An arginine on a strand of the target, a DUF2147 domain-containing protein, stood out in a site otherwise rich in glycines, tyrosines and small loop residues. The binder was an antibody Fv. All structures were computer models, and every effect on binding was predicted from those models rather than measured.

Target sequence: MIRIVATLALSLATTAVPAAAQDLLGGYFAFIGTADMHNSKGVRLTNFCGILQQDRANVHKFRIRQEYDEGDPWFTTLAARQKIAADCRIGAGSEYIRNAVLRGEERYVRVQVYGWGGVPEFVVVHEGAG

Starting design: VH: EVQLVESGGGLVQPGGSLRLSCAASGFTFRRATMHWVRQAPGKGLEWVGAINLLIGKINYADSVKGRFTISADTSKNTAYLQMNSLRAEDTAVYYCARTDMGPFGLQMDYWGQGTLVTVSS VL: DIQMTQSPSSLSASVGDRVTITCRASQVIEVNLAWYQQKPGKAPKLLIYAANRLESGVPSRFSGSGSGTDFTLTISSLQPEDFATYYCQQNIRVPWTFGQGTKVEIK

Structure prediction before any mutation:
């Protein structure tokens, strides 16, 4: 819920972090691999944010750790992971990642976690190696 | 403690070749990204390229692509910059630097002391 | 490629002055910005990362702010050891790019 929208003087690139309203809590690196592209019932996921959520579920719930995957402190519970599906964003200039992952290409990504008071609200995904 | 030590700089003629080394210690080398950054005399910093050692991906600045090759030997904790077809404008101090893969980590938090490459007739 | 433009290119200041250096990116880089200090004959030293986070061991008189395309490095009370050249650098996408530098000189 955003109560004050009209006061941003820092940037009009609105898919990015608002200048003063959000904290960067930290980040993690993840390998989005084939195991992340199917849910726990083996059904192919066709939504990028759902794939990203599945990656954290594989790490934290199912203990499926793909090569190069890191853990994180924010997405250890189902409720926290559901925030990824609710609001995940692709960083400026990295939109190609969405299509590559949806085509089934495995990607190393950097995930930045934003929120208030240490509580995650949304994530922003970038290319991990460059 | 983290240390990066460049070597291999020197005087070389235009069109020549030179290989720089960056010997690393004090961190897990195979999980880092190693960068090369150069600085021409009296000028600013210019990123040359980098190797992500975890996944093996290499990127170059356009100004050196096709002439420079970045590589590494994880058994020696050493990154390399092979410079071919050298030009006068490649004259610079060459630094190596690392990015550690921490929660906020794409910054170059440790730098070597640099090695001078002079390209002149 | 993302171009980074610093302002001013140089400045003269006295010990104790508040110094502000700006950096503008040609494209949105969010908070993916670092600041470095370089003294003559030395390698650059990281001061600030992620736009506003202070590197360990860097004095608290240094601070960074901004997001998107416009960023600021502030030195709240300039000290003799702060006379140096300062560079901003984006790290959202390759090629990584630096600003042209800002030389801070003694008045």
């Amino acid at each position: 819920m955003i109560r004050i929208v009209a006061t941003l003087a820092l940037s009009l690139a609105t898919t990015a972090v608002p200048a003063a309203a959000q904290d960067l809590l930290g980040g993690y690196f993840a390998f989005i691999g084939t195991a992340d592209m199917h849910n726990s019932k083996g059904v192919r996921l066709t939504n990028f944010c759902g794939i990203l959520q599945q990656d954290r579920a594989n790490v934290h719930k199912f203990r499926i750790r793909q090569e190069y995957d890191e853990g994180d402190p924010w997405f250890t519970t189902l409720a926290a992971r559901q925030k990824i599906a609710a609001d995940c964003r692709i960083g400026a200039g990295s939109e190609y990642i969405r299509n590559a992952v949806l085509r089934g290409e495995e990607r190393y990504v950097r995930v930045q976690v934003y929120g208030w008071g240490g509580v995650p609200e949304f994530v922003v995904v970038h290319e991990g190696a460059g | 403690e983290v240390q990066l030590v460049e070597s291999g700089g020197g005087l070389v003629q235009p069109g020549g070749s030179l290989r720089l080394s960056c010997a690393a210690s004090g961190f897990t080398f195979r999980r880092a990204t190693m960068h090369w950054v150069r600085q021409a005399p009296g000028k600013g910093l210019e990123w040359v390229g980098a190797i992500n050692l975890l996944i093996g991906k290499i990127n170059y600045a356009d100004s050196v692509k096709g002439r420079f090759t970045i590589s590494a030997d994880t058994s020696k904790n050493t990154a390399y910059l092979q410079m071919n077809s050298l030009r006068a404008e490649d004259t610079a101090v060459y630094y190596c630097a690392r990015t550690d893969m921490g929660p906020f980590g794409l910054q170059m938090d440790y730098w070597g002391q640099g090695t001078l490459v002079t390209v002149s007739s | 490629d993302i171009q980074m433009t610093q302002s001013p290119s140089s400045l003269s200041a006295s010990v104790g002055d508040r110094v502000t250096i700006t950096c503008r990116a040609s494209q949105v880089i969010e908070v993916n910005l670092a600041w470095y200090q370089q003294k003559p004959g030395k390698a650059p030293k990281l001061l600030i990362y992620a736009a506003n986070r202070l590197e360990s061991g860097v004095p608290s008189r240094f601070s960074g702010s901004g997001s998107g395309t416009d960023f600021t490095l502030t030195i709240s009370s300039l000290q003799p050891e702060d006379f140096a050249t300062y560079y901003c650098q984006q790290n959202i996408r390759v090629p990584w790019t630096f600003g042209q530098g800002t030389k801070v000189e003694i008045k």

Numbering ran sequentially along each chain, not by an antibody scheme. At the start, the third heavy-chain binding loop lay against that arginine, target Arg110, and the strand from Leu24 to Phe29. The second covered target Tyr68, Tyr108 and Ala129, while the light chain reached target His126 and the loop around Ala92.

## Trial 1

Heavy-chain proline 103 to serine was paired with light-chain glutamate 30 to histidine. The proline had shared a backbone hydrogen bond with target Gly27, and the glutamate had hydrogen-bonded to target His126 and the Ala92 backbone. The pair was predicted to diminish binding sharply and was dropped. No reliable pose emerged to show which substitution was responsible.

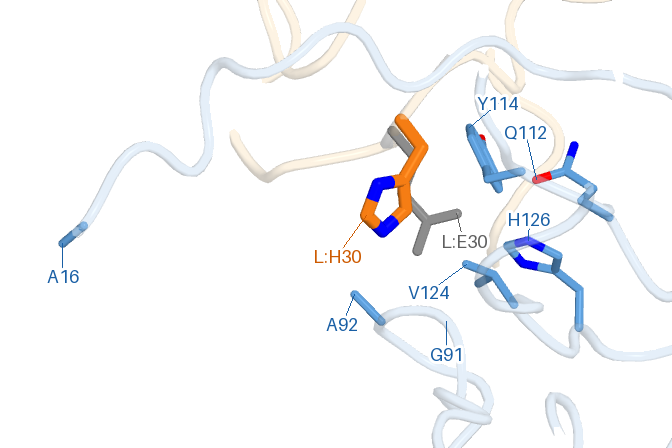
Light-chain glutamate 30 to histidine, with the old side chain gray, the new one orange, and target residues including Ala92 and His126 blue. Here and below, any dashes link polar atoms that lie close in one sampled model; a bond that most other predictions lack is treated as absent in the text.

## Trial 2

Four heavy-chain substitutions came together: asparagine 52 to phenylalanine, methionine 101 to leucine, proline 103 to tyrosine and leucine 106 to aspartate. The old residues had touched target Ala129, Phe29, Gly27 and Arg110, respectively. The variant came out ahead of the start in the prediction, and all four were kept.

Heavy-chain Tyr103 lay against target Gly27, Tyr28, Phe29 and Glu70, hydrogen-bonding to Glu70 and, through its backbone, to Gln112. Heavy-chain Phe52 covered target Ala129 and Gly130, and light-chain Trp96 also met that glycine. Heavy-chain Leu101 and Asp106 made no lasting contact. The added rings plausibly helped, though neither was tested alone.

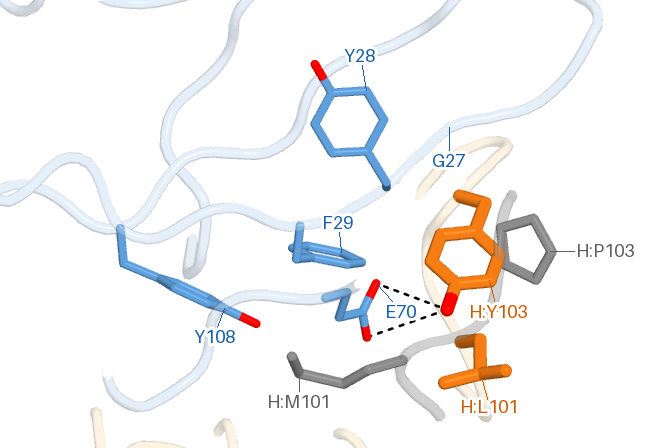
Heavy-chain proline 103 to tyrosine and methionine 101 to leucine, with target Gly27, Tyr28, Phe29 and Glu70.

## Trial 3

The light chain took glutamate 55 to glutamine and arginine 93 to tyrosine. The glutamate had lacked steady contact, while the arginine had touched target Gly93 and hydrogen-bonded to the Ala92 backbone. Together they were predicted to boost binding, and both were carried forward.

Light-chain Tyr93 rested on target Gly91, Gly93 and His126, with hydrogen bonds to His126 and the Ala92 and Gly93 backbones. Light-chain Gln55 stayed unengaged. Heavy-chain Asp106 gained a salt bridge to target Arg110, and several light-chain contacts came or went. A single polar ring may have suited the exposed backbone of this glycine-rich loop, but its share was not isolated.

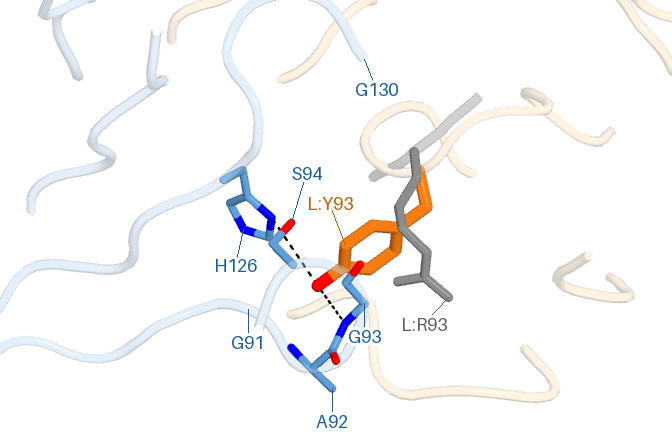
Light-chain arginine 93 to tyrosine, with target Gly91, Ala92, Gly93 and His126.

## Trial 4

Heavy-chain phenylalanine 52 to glutamate accompanied heavy-chain tyrosine 103 to leucine. In the best design so far, the phenylalanine touched target Tyr108 and Ala129, and the tyrosine spanned target Gly27 to Phe29 and Glu70. The result was expected to be a much weaker binder and was discarded. It could not be placed with confidence, so the loss of either ring was only a possible cause.

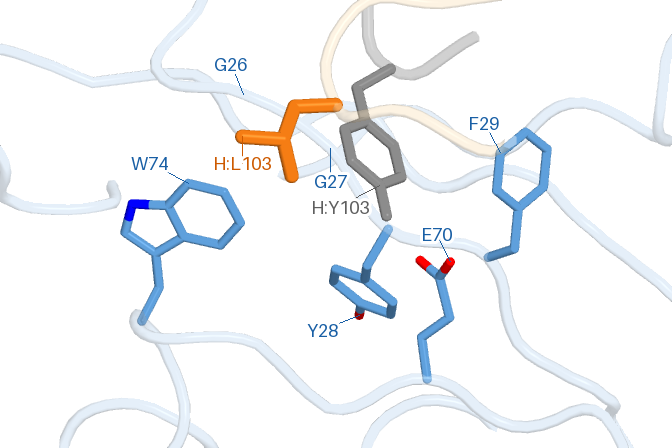
Heavy-chain tyrosine 103 to leucine, with target Gly27, Phe29, Glu70 and Trp74.

## Trial 5

Heavy-chain arginine 31 to asparagine, phenylalanine 52 to valine and tyrosine 103 to threonine joined light-chain asparagine 32 to serine. Besides the same two rings, this replaced an arginine salt-bridged to target Glu70 and an asparagine hydrogen-bonded to target Gln112. The prediction put the variant far behind, and it was set aside. Without a dependable pose, the effects could not be separated.

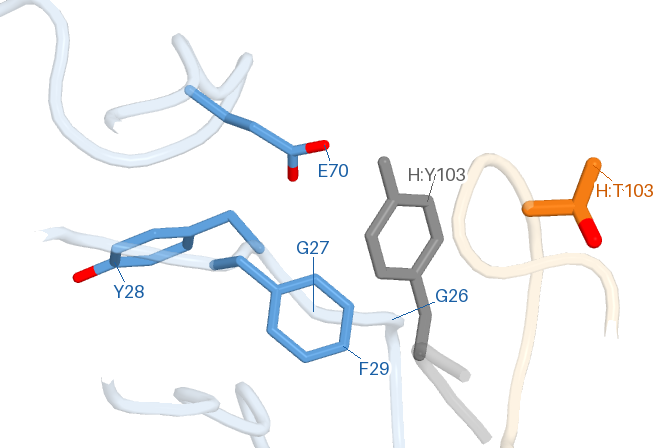
Heavy-chain tyrosine 103 to threonine, overlaid on the earlier design's pose, with target Gly27, Phe29 and Glu70.

## Trial 6

Heavy-chain tyrosine 103 to glutamate was tried alone, replacing the ring that lay along the target strand and bonded to target Glu70. Predicted binding diminished greatly, so the tyrosine stayed. The glutamate made only a backbone hydrogen bond with target Gly27, and light-chain Tyr93 lost touch with target Gly91. Lost ring packing probably mattered, perhaps compounded by a negative charge near target Glu70.

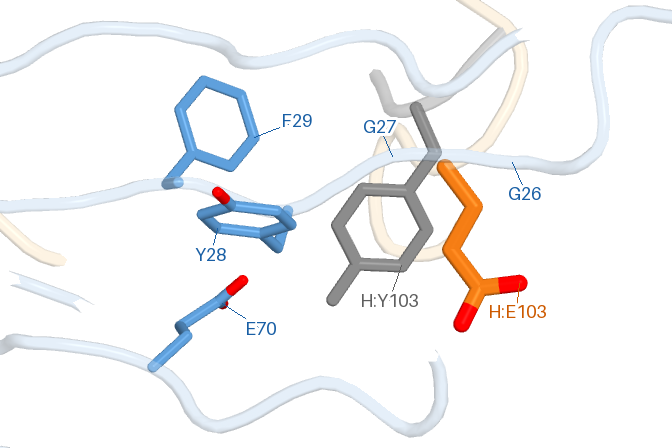
Heavy-chain tyrosine 103 to glutamate, with target Gly27, Tyr28, Phe29 and Glu70.

## Trial 7

Light-chain tryptophan 96 to tyrosine changed a residue that had only grazed target Gly130. The variant was expected to be a stronger binder and became the best design so far. The tyrosine brushed target Arg110 and Gly130, while heavy-chain Arg31 lost its salt bridge to target Glu70. These contacts did not explain the gain.

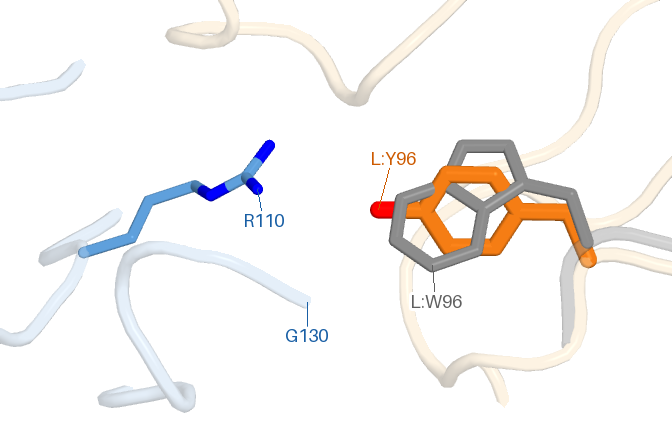
Light-chain tryptophan 96 to tyrosine, with target Arg110 and Gly130.

## Trial 8

Heavy-chain glycine 105 to threonine came with light-chain tyrosine 93 to tryptophan. The glycine had skimmed target Arg110 and Gln112, and the tyrosine had bonded to the target's Ala92 loop and His126. This pair came out far behind in the prediction and was not kept.

The threonine remained marginal, and the tryptophan lay on target Ala92 and Gly93 without hydrogen bonds. The pose shifted, taking heavy-chain Phe52 and Ile55 off target Ala129 while other contacts formed. Extra bulk at either position may have displaced the binder.

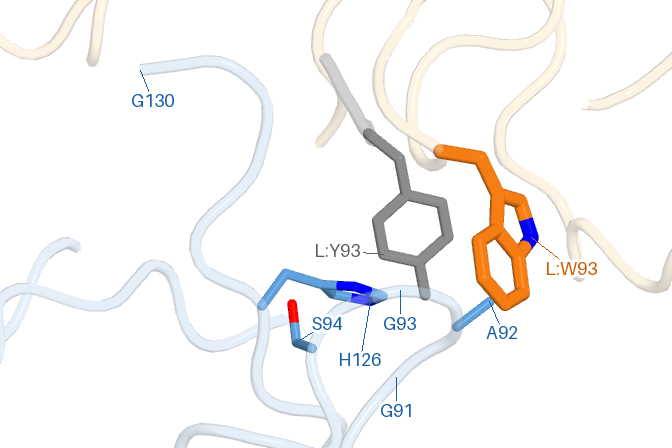
Light-chain tyrosine 93 to tryptophan, with target Ala92, Gly93 and His126.

## Trial 9

Heavy-chain phenylalanine 52 to tyrosine added a hydroxyl to the ring covering target Ala129 and Gly130. Predicted binding was essentially unchanged, and phenylalanine remained. The tyrosine covered the same residues, suggesting that the hydroxyl added little.

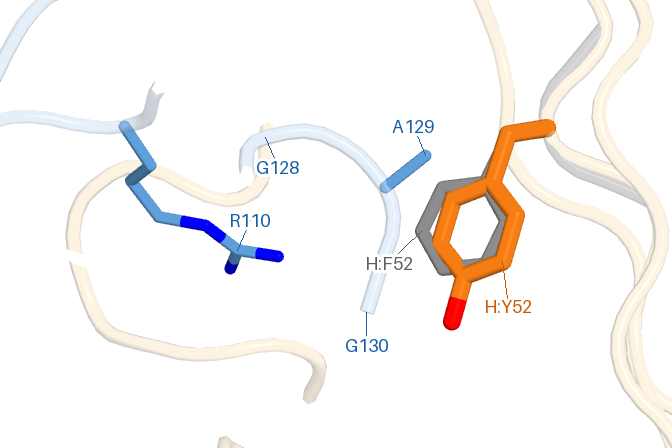
Heavy-chain phenylalanine 52 to tyrosine, with target Gly128, Ala129 and Gly130.

## Trial 10

Heavy-chain aspartate 106 to glutamate lengthened the side chain salt-bridged to target Arg110. The two designs came out about level in the prediction, so aspartate stayed. Glutamate kept the bridge and added some packing against the arginine; either length apparently served.

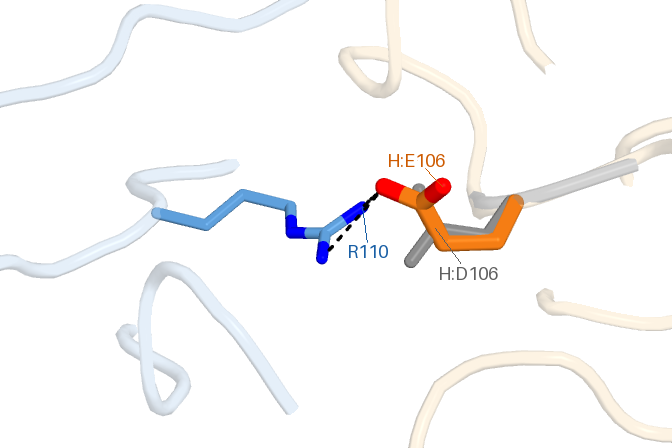
Heavy-chain aspartate 106 to glutamate, with target Arg110.

## Trial 11

Heavy-chain arginine 31 to proline was combined with light-chain tyrosine 93 to histidine. The arginine by then only grazed target Glu70, whereas the tyrosine engaged target Gly91 to Gly93 and His126. The variant was expected to bind about equally well, and neither substitution was adopted.

The proline made no steady contact. The histidine still touched target Gly93 and bonded to the Ala92 backbone, and light-chain Val28 regained contact with that alanine. This hinted that the tyrosine's other contacts were dispensable or compensated.

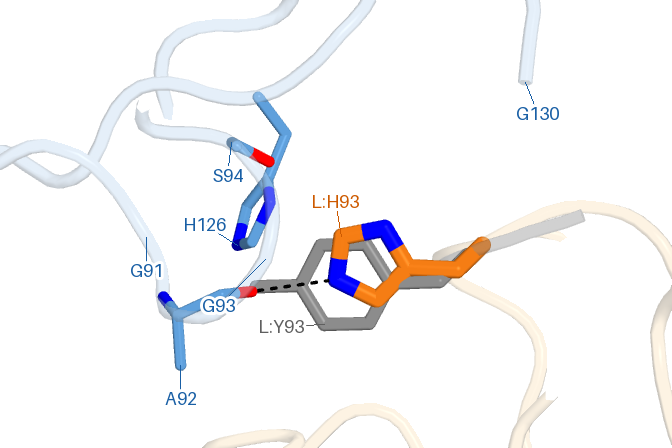
Light-chain tyrosine 93 to histidine, with target Ala92, Gly93 and His126.

## Trial 12

Light-chain glutamate 30 to aspartate shortened a side chain that had rested on target Val124 and hydrogen-bonded to His126. The prediction hardly moved, and glutamate was retained. Aspartate only just reached target Tyr114, Val124 and His126, so the original contacts probably contributed little.

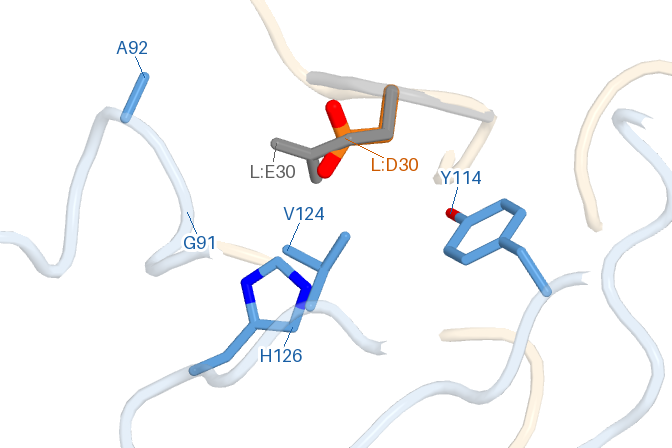
Light-chain glutamate 30 to aspartate, with target Tyr114, Val124 and His126.

## Trial 13

Light-chain isoleucine 92 to glycine removed a side chain lying against target Arg110 and His126. It was predicted to diminish binding severely and was rejected. The glycine offered only a backbone hydrogen bond to target His126, and heavy-chain Phe52, Ile55 and Lys57 all left target Ala129. The isoleucine's nonpolar bulk may have helped seat both chains.

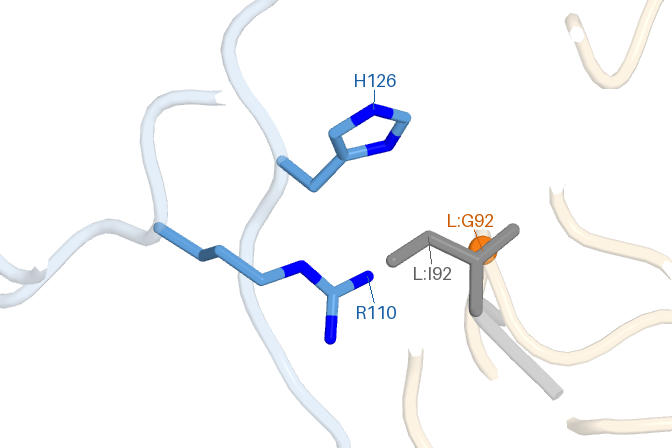
Light-chain isoleucine 92 to glycine, with target Arg110 and His126.

## Trial 14

Heavy-chain phenylalanine 52 to valine, glycine 102 to tryptophan and tyrosine 103 to asparagine were joined by light-chain asparagine 32 to histidine. In order, the old residues had contacted the target at Ala129 and Gly130, at Arg110, around Phe29 and Glu70, and at Gln112. A far weaker binder was predicted, and nothing was kept. No trustworthy pose resulted, though losing the tyrosine plausibly contributed, given trial 6.

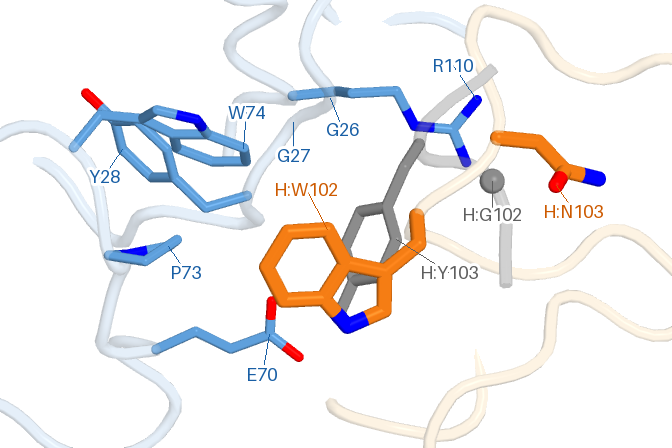
Heavy-chain tyrosine 103 to asparagine and glycine 102 to tryptophan, with target Gly27, Glu70, Trp74 and Arg110.

## The resulting design

The design from trial 7 was the overall best, with predicted binding far ahead of the start. It carried heavy-chain Phe52, Leu101, Tyr103 and Asp106, and light-chain Gln55, Tyr93 and Tyr96.

Final design: VH: EVQLVESGGGLVQPGGSLRLSCAASGFTFRRATMHWVRQAPGKGLEWVGAIFLLIGKINYADSVKGRFTISADTSKNTAYLQMNSLRAEDTAVYYCARTDLGYFGDQMDYWGQGTLVTVSS VL: DIQMTQSPSSLSASVGDRVTITCRASQVIEVNLAWYQQKPGKAPKLLIYAANRLQSGVPSRFSGSGSGTDFTLTISSLQPEDFATYYCQQNIYVPYTFGQGTKVEIK

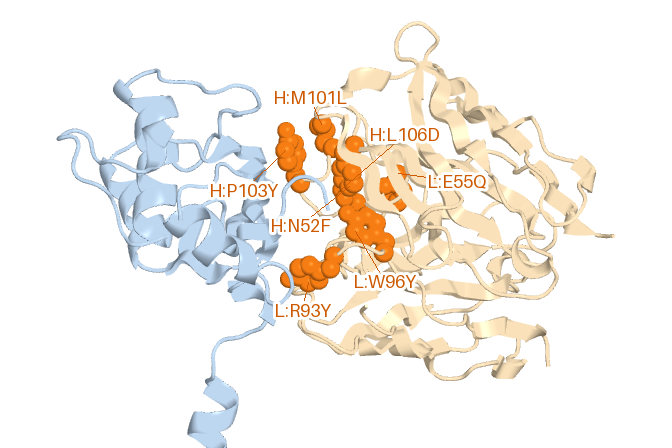
The whole final complex, with the target pale blue, the binder pale orange and side chains differing from the start as orange spheres.

The predictions most clearly favored tyrosine at heavy-chain 103, spanning target Gly27 to Phe29 and bonding to Glu70, and isoleucine's bulk at light-chain 92, against target Arg110 and His126. They also preferred tyrosine to tryptophan at light-chain 96, for unclear reasons. With less direct support, they favored an aromatic ring at heavy-chain 52 over target Ala129, either acidic residue at heavy-chain 106 beside target Arg110, and tyrosine or histidine at light-chain 93, bonded to the target's Ala92 backbone. Light-chain 30 tolerated either acid.

The predictions argued against glutamate at heavy-chain 103 and glycine at light-chain 92. Every combination that removed heavy-chain Tyr103 also fell far behind, as did enlarging heavy-chain 105 and light-chain 93 together.